# Side-chain edits in a minibinder against a bacterial anti-sigma factor

The target was a bacterial anti-sigma factor, possibly a single domain of the full protein. Its site comprised an exposed β-strand, neighbouring strands and loops, and the C-terminal segment.

Target sequence: MKKYMLLAAASLFLGLTGCAKEVVVPPSAELPAVIGEAKATKDPNGNTRVRLRVEHMAPPQNLQPPKSVYVVWVETPEKQRFNLGQLRVDEKRRGQLDATTAFKVFRLVVTPEDFPTVTEPTGPEVLATGVLEAK

Starting minibinder, 66 residues: DDDDADMTKQAFIVAPDGRTYWFQYRSDDDDDDDEYRYSNDDGDDRRFRNRRELRRYYRWVLRRLQ

A model of the two together, with the target as the first chain:
């Protein structure tokens, strides 16, 4: 051992004082990456139909700290976010949403939340799509 | 659920470290120039000639992230 042994012992005790980290932790790194698919198509009324599917996604109750739901947000180019509905994840870690929005150009963003009716994101982004456009 | 109308379909992968990879297919029923694009959080952007090449690249990225 090098000349750090005495200093390392003191440093270990400092690590026990705890950190003020509050992080929603996604599934273990031993799991495959979250994979998904999003479609945006024009519906008969001129709105956009949005279909989102994901696999390998932890139920929100399995996050650290646990959350109640995933909310899907429509994010406009102006960075405004509107609640599009819940991404319900089943026991096989699959989730889907089929919803409608008046926006033509947007991203989808998913956050874990305590309530399905939140009007703005409070949790971290666990998933985001690139720009979707229904022409 | 698949009309010949314009649509955007995007596959994506979120790696355990949080980085995201996007694989975009966009079709237009009056246009022979379908788009097959890849992008990621690092600003890489790449176009492919057809769906098969995009799908092959998707599988390659996915294998590297397992």
């Amino acid at each position: 051992m090098k000349k750090y042994m005495l200093l390392a012992a003191a440093s270990l005790f400092l690590g026990l004082t705890g950190c003020a980290k509050e992080v929603v932790v996604p599934p273990s790194a031993e799991l495959p990456a979250v994979i998904g698919e999003a479609k945006a198509t024009k519906d008969p009324n001129g709105n956009t139909r949005v279909r989102l599917r994901v696999e390998h996604m932890a139920p929100p109750q399995n996050l650290q700290p646990p959350k109640s739901v995933y909310v899907v947000w429509v994010e406009t180019p102006e960075k405004q976010r509107f609640n599009l509905g819940q991404l319900r994840v089943d026991e096989k870690r699959r989730g889907q949403l089929d919803a409608t929005t008046a926006f033509k150009v947007f991203r989808l963003v998913v956050t874990p939340e305590d309530f399905p009716t939140v009007t703005e994101p409070t949790g971290p982004e666990v998933l985001a799509t690139g720009v979707l456009e229904a022409k | 659920d698949d009309d010949d109308a314009d649509m955007t379909k995007q596959a994506f992968i979120v790696a355990p470290d949080g980085r995201t990879y996007w694989f975009q297919y966009r079709s237009d029923d009056d246009d022979d120039d379908d788009e097959y694009r890849y992008s990621n959080d690092d600003g890489d952007d790449r176009r492919f000639r057809n769906r098969r090449e995009l799908r092959r690249y998707y599988r390659w990225v996915l294998r590297r992230l397992q």

All structures and binding outcomes described here were computational estimates, and none was measured.

The binder's first strand paired with the target's backbone from Val34 to Ala40. Binder Phe12 lay against target Leu52, Val54 and Leu127, while binder Gln10 and Trp22 reached the loop around target Gly130. Each trial modified the current lead, initially the starting design.

## Trial 1: D1L, D2E, Q10R and L62Y

With D1L, D2E, Q10R and L62Y, the design ranked far lower and could not be placed reliably on the target. Binder Gln10 had hydrogen-bonded to the backbone of target Gly130, whereas the other edited residues made little contact. Arginine may have been too long there, although its effect was not isolated.

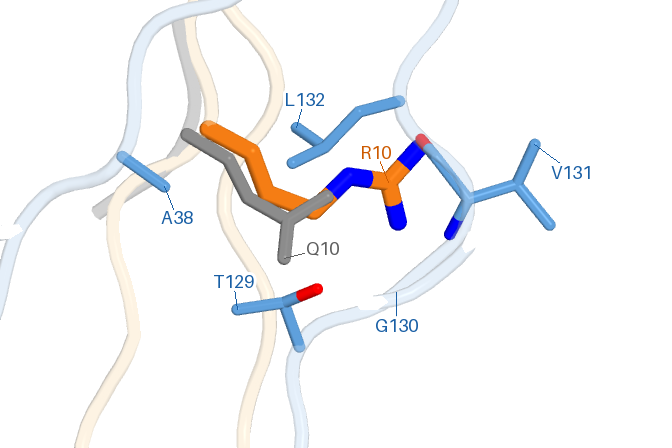
Q10R overlaid on the earlier pose, with the old side chain gray, the new one orange, and target residues including Ala38, Gly130 and Leu132 blue. Here and below, any dashes link polar atoms that lie close in one sampled model; the text counts only contacts that most of the models share.

## Trial 2: Q10N

Q10N left predicted binding essentially unchanged and was not kept. The shorter amide preserved the hydrogen bond to target Gly130 and rested against target Thr129 instead of Leu132, apparently an even exchange.

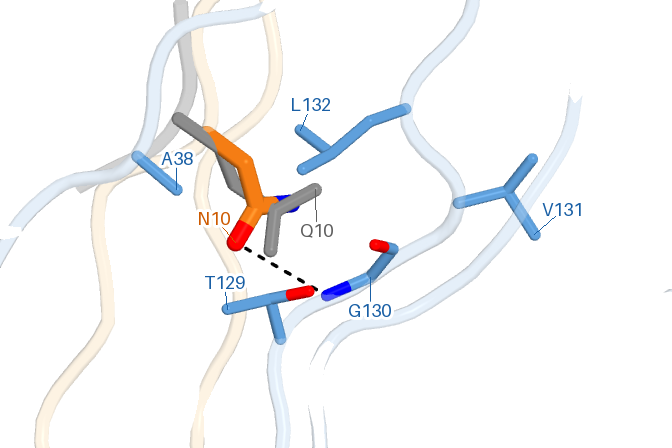
Q10N beside target Ala38, Thr129, Gly130 and Leu132.

## Trial 3: D1M, D2N and V14M

D1M, D2N and V14M together were predicted to impair binding. Binder positions 1 and 2 still lacked stable contacts. Met14, in the first strand, kept the backbone pairing with target Val34 and added packing against target Val34, Val126 and Leu127, so the contacts did not explain the decline.

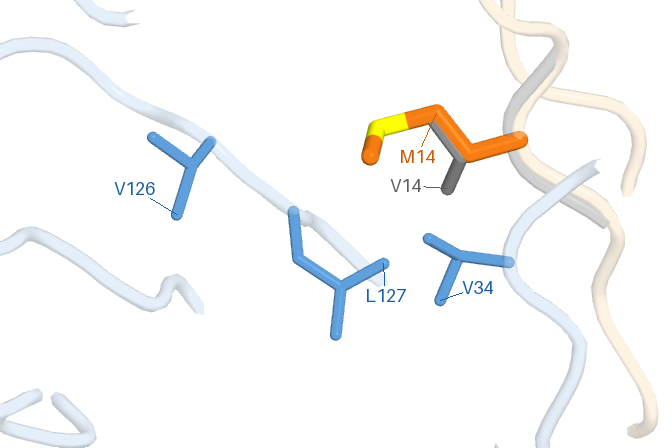
V14M beside target Val34, Val126 and Leu127.

## Trial 4: D1T, Q24H and Y58Q

Combining D1T, Q24H and Y58Q gave a poorer predicted binder. In the binder's helix, Tyr58 had grazed target Ile35, whereas Gln58 hydrogen-bonded to the backbone of target Gly36. The pose shifted, moving binder Met7 from target Thr41 toward Val131 and Glu133, and binder Thr8 from target Leu132 to Lys135. This rearrangement may have outweighed the new bond.

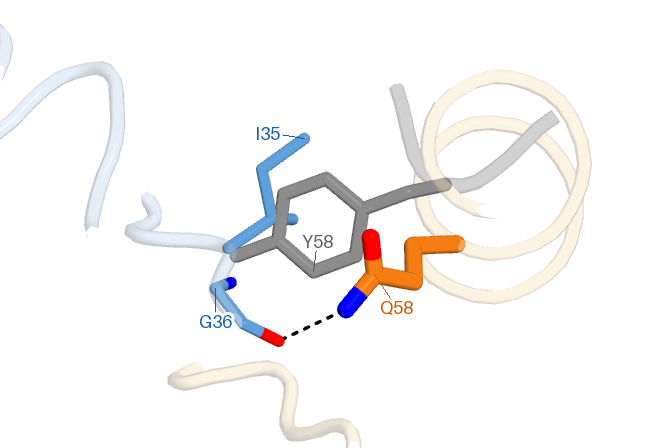
Y58Q near target Ile35 and Gly36, with the old binder overlaid on the new pose.

## Trial 5: T8D, K9Y and Y58L

The variant carrying T8D, K9Y and Y58L ranked far lower, with no dependable pose. Binder Thr8 had contacted target Leu132 and the Glu133 backbone, and binder Lys9 had formed a salt bridge with target Glu37. Adding negative charge and removing positive charge near these glutamates was plausibly unfavourable.

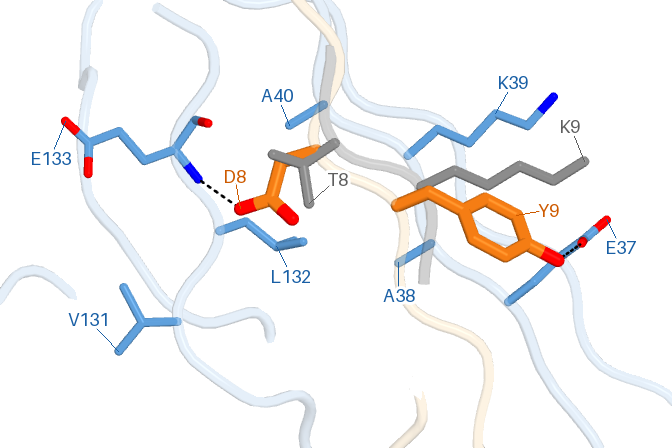
T8D and K9Y near target Glu37, Lys39, Leu132 and Glu133.

## Trial 6: Q10L

Q10L alone was predicted to impair binding. Leucine packed against target Thr129, Gly130 and Leu132 but could not hydrogen-bond to Gly130, and the pose moved. Since asparagine had been tolerated, the amide appeared to matter more than side-chain length.

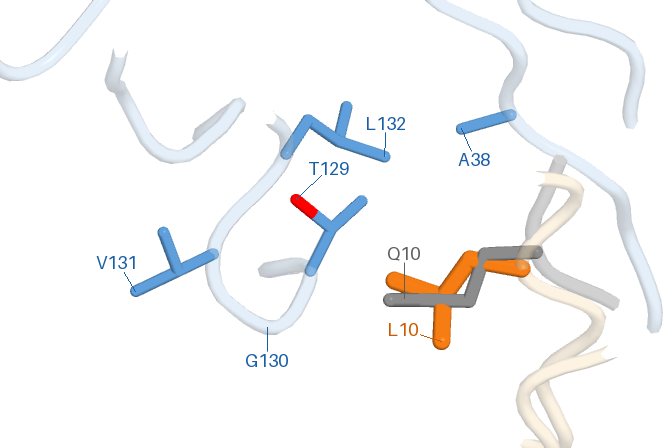
Q10L beside target Thr129, Gly130 and Leu132.

## Trial 7: T8F, Q10T and I13W

T8F, Q10T and I13W produced a much poorer predicted binder whose placement was uncertain. The edits removed the binder's Gln10 amide and put large rings where smaller side chains had met target Leu132 and Ile35. Any of these could have disturbed the strand pairing.

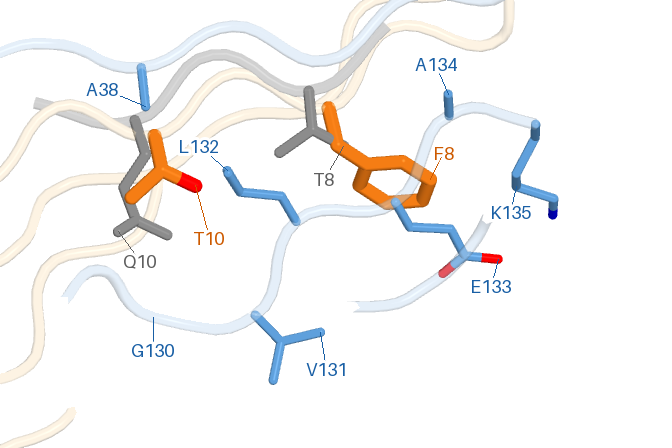
Q10T and T8F overlaid on the earlier pose, near target Ala38 and Gly130 through Lys135.

## Trial 8: A11N

A11N was predicted to improve binding and became the current lead. Like alanine, this first-strand asparagine only brushed target Gly36 and Glu37. Binder Met7 gained packing against target Lys39, so the benefit may have been indirect, but the contacts at position 11 did not explain it.

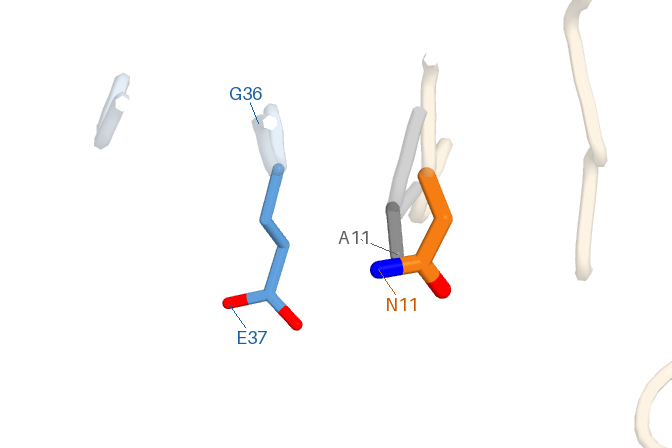
A11N beside target Gly36 and Glu37.

## Trial 9: M7L, T8V and N50S

With M7L, T8V and N50S, the design ranked higher, and all three were carried forward. Binder Leu7 retained packing against target Lys39 and Thr41. Val8 kept the backbone pairing with target Ala40 but lost threonine's contacts with target Leu132 and Glu133, and binder position 50 remained outside the interface. Valine's preference for β-strands may have helped, though no edit was tested separately.

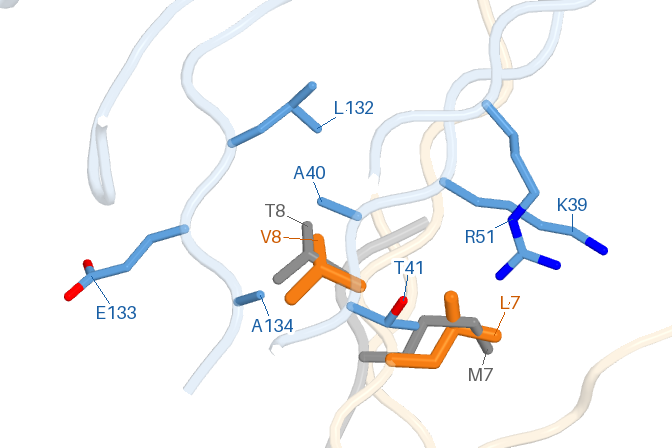
T8V and M7L near target Lys39, Ala40, Thr41 and Glu133.

## Trial 10: L7E, V8T, K9Y and N11A

L7E, V8T, K9Y and N11A were predicted to impair binding greatly. Binder Glu7 lost leucine's packing against target Lys39, although Thr8 recovered its original contacts and Tyr9 hydrogen-bonded to target Glu37. Undoing the favourable A11N probably contributed, as perhaps did the more negative charge near target Glu37.

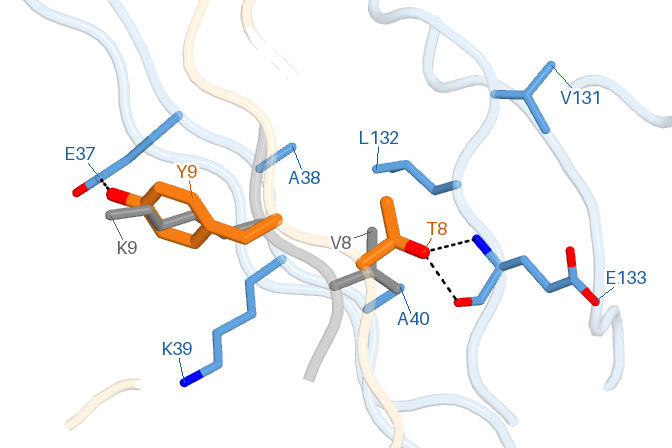
V8T and K9Y near target Glu37, Lys39, Leu132 and Glu133.

## Trial 11: D4T, F12Y and Q24V

Introducing D4T, F12Y and Q24V gave a far poorer predicted binder without a reliable pose. Binder Asp4 and Gln24 had made little or no contact, whereas Phe12 had nestled against target Leu52, Val54 and Leu127. A hydroxyl in that nonpolar pocket was the likeliest cause, though this trial could not establish it.

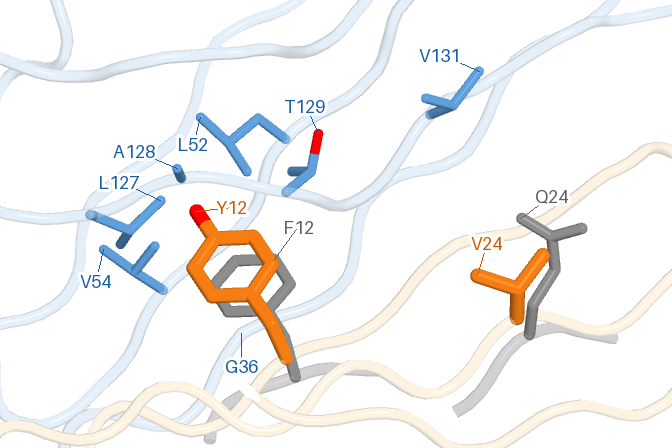
F12Y and Q24V overlaid on the earlier pose, near target Leu52, Val54, Leu127 and Val131.

## Trial 12: D6N, Y25R, D28Q and D31P

The combination of D6N, Y25R, D28Q and D31P ranked higher and became the current lead. Binder Asn6 lay against target Lys135 as aspartate had, and the other edited positions made no lasting contact. Elsewhere, binder Asp2 gained a salt bridge with target Lys39. That pairing, or the reduced negative charge of this aspartate-rich binder, may have helped.

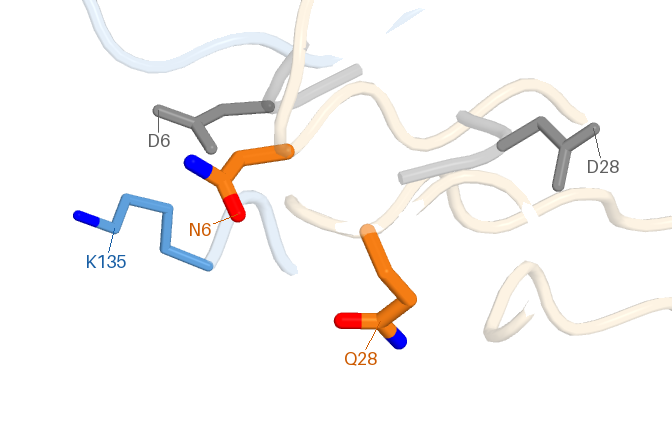
D6N and D28Q, shown with target Lys135.

## Trial 13: L7D, K9H, I13F and L62V

L7D, K9H, I13F and L62V were predicted to impair binding severely. Binder positions 7 and 9 no longer packed against target Lys39, and the salt bridges to target Glu37 and Lys39 disappeared, as did a hydrogen bond from binder Gln10 to the target's Val131 backbone. New packing of binder Phe13 and Val14 against target Ala33 and Val34 apparently did not compensate.

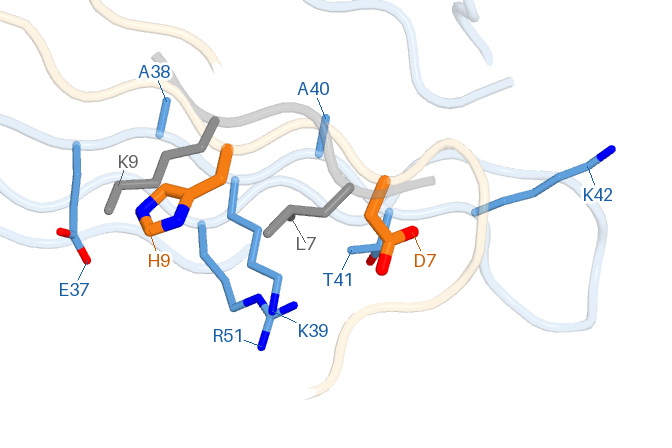
K9H and L7D near target Glu37, Lys39 and Thr41.

## Trial 14: N11Y

N11Y made a poorer predicted binder. Tyrosine packed against target Glu37, which asparagine had only skimmed, while binder Gln10 lost its bond to target Val131. Asparagine thus outranked both alanine and tyrosine, suggesting that a compact polar residue suited this position.

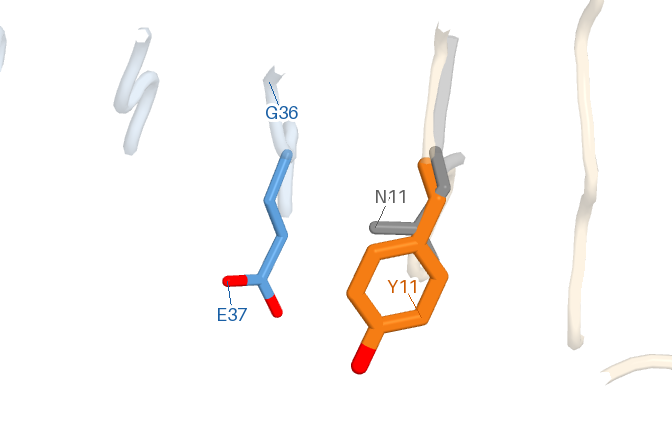
N11Y beside target Gly36 and Glu37.

## Trial 15: K9L, Q10V, F12Y and W22F

The design bearing K9L, Q10V, F12Y and W22F ranked far lower and had no well-defined pose. Besides altering the pocket-filling ring, the edits removed the binder's Lys9 charge, its Gln10 amide and its second-strand Trp22, which had hydrogen-bonded to the backbone of target Ala128. Their separate costs were unresolved.

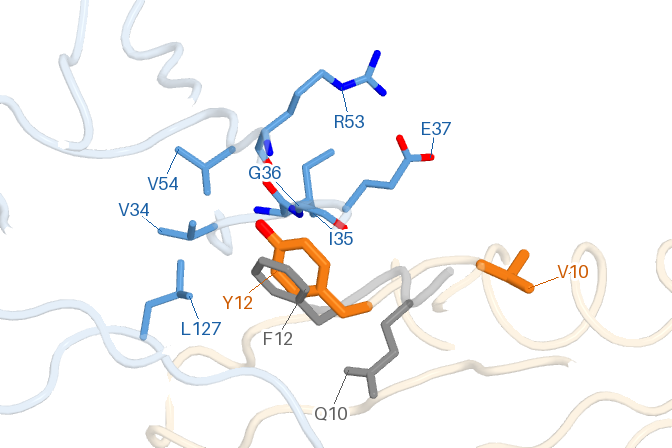
F12Y and Q10V overlaid on the earlier pose, near target Gly36, Glu37, Val54 and Leu127.

## Trial 16: D42R

D42R ranked about level with the current lead and was not adopted. Neither side chain in this binder loop engaged the target. Binder Gln10 again lost its bond to target Val131, suggesting that this bond was dispensable.

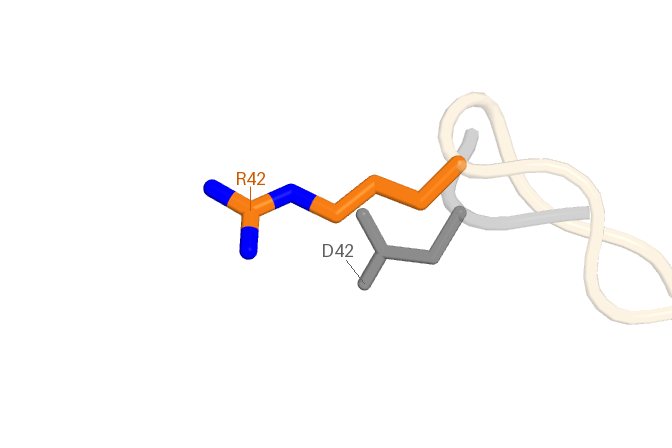
D42R, with no target residue close enough to be drawn.

## Trial 17: F12Y

F12Y by itself was predicted to impair binding greatly, leaving no trustworthy pose. Tyrosine differs only by a hydroxyl, which probably lacked room or a polar partner among target Leu52, Val54 and Leu127. This edit could therefore have sufficed for the declines in trials 11 and 15.

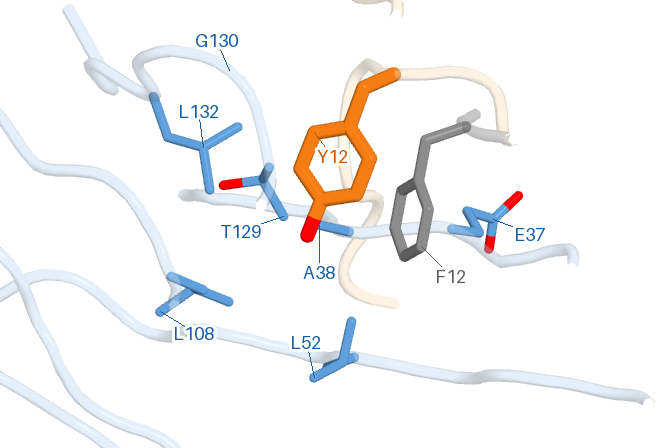
F12Y overlaid on the earlier pose, near target Ala38, Leu52, Leu108 and Thr129.

## Final design: D6N, M7L, T8V, A11N, Y25R, D28Q, D31P and N50S

The best design, from trial 12, ranked far higher than the start and had a confidently predicted interface.

Final sequence: DDDDANLVKQNFIVAPDGRTYWFQRRSQDDPDDDEYRYSNDDGDDRRFRSRRELRRYYRWVLRRLQ

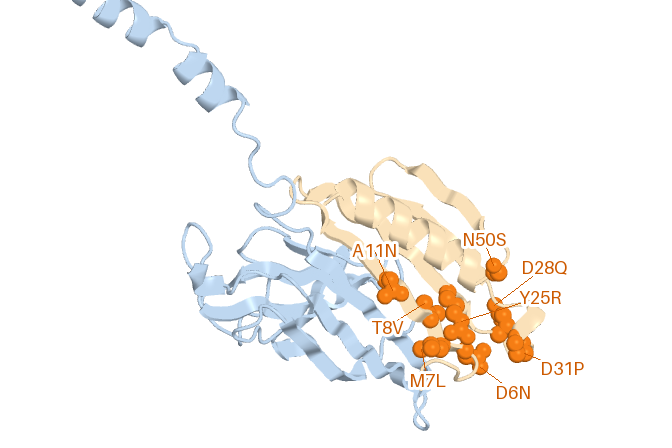
The final complex, with the target pale blue, the binder pale orange and side chains that differ from the start as orange spheres.

The predictions favoured a binder strand whose positions 8, 10, 12 and 14 paired with target Ala40, Ala38, Gly36 and Val34. Single edits supported phenylalanine at binder position 12 for the nonpolar pocket, an amide at 10 for the target's Gly130 backbone, and asparagine at 11. Combined edits were consistent with a nonpolar residue at 7, a small β-branched one at 8, lysine at 9 opposite target Glu37, tryptophan at 22 and less negative charge overall.

The predictions disfavoured tyrosine at binder position 12 most clearly, then leucine at 10 and tyrosine at 11. Acidic residues at 7 or 8 and larger ones at 13 or 14 appeared only in lower-ranked combinations. Added contacts alone did not reliably improve predicted binding.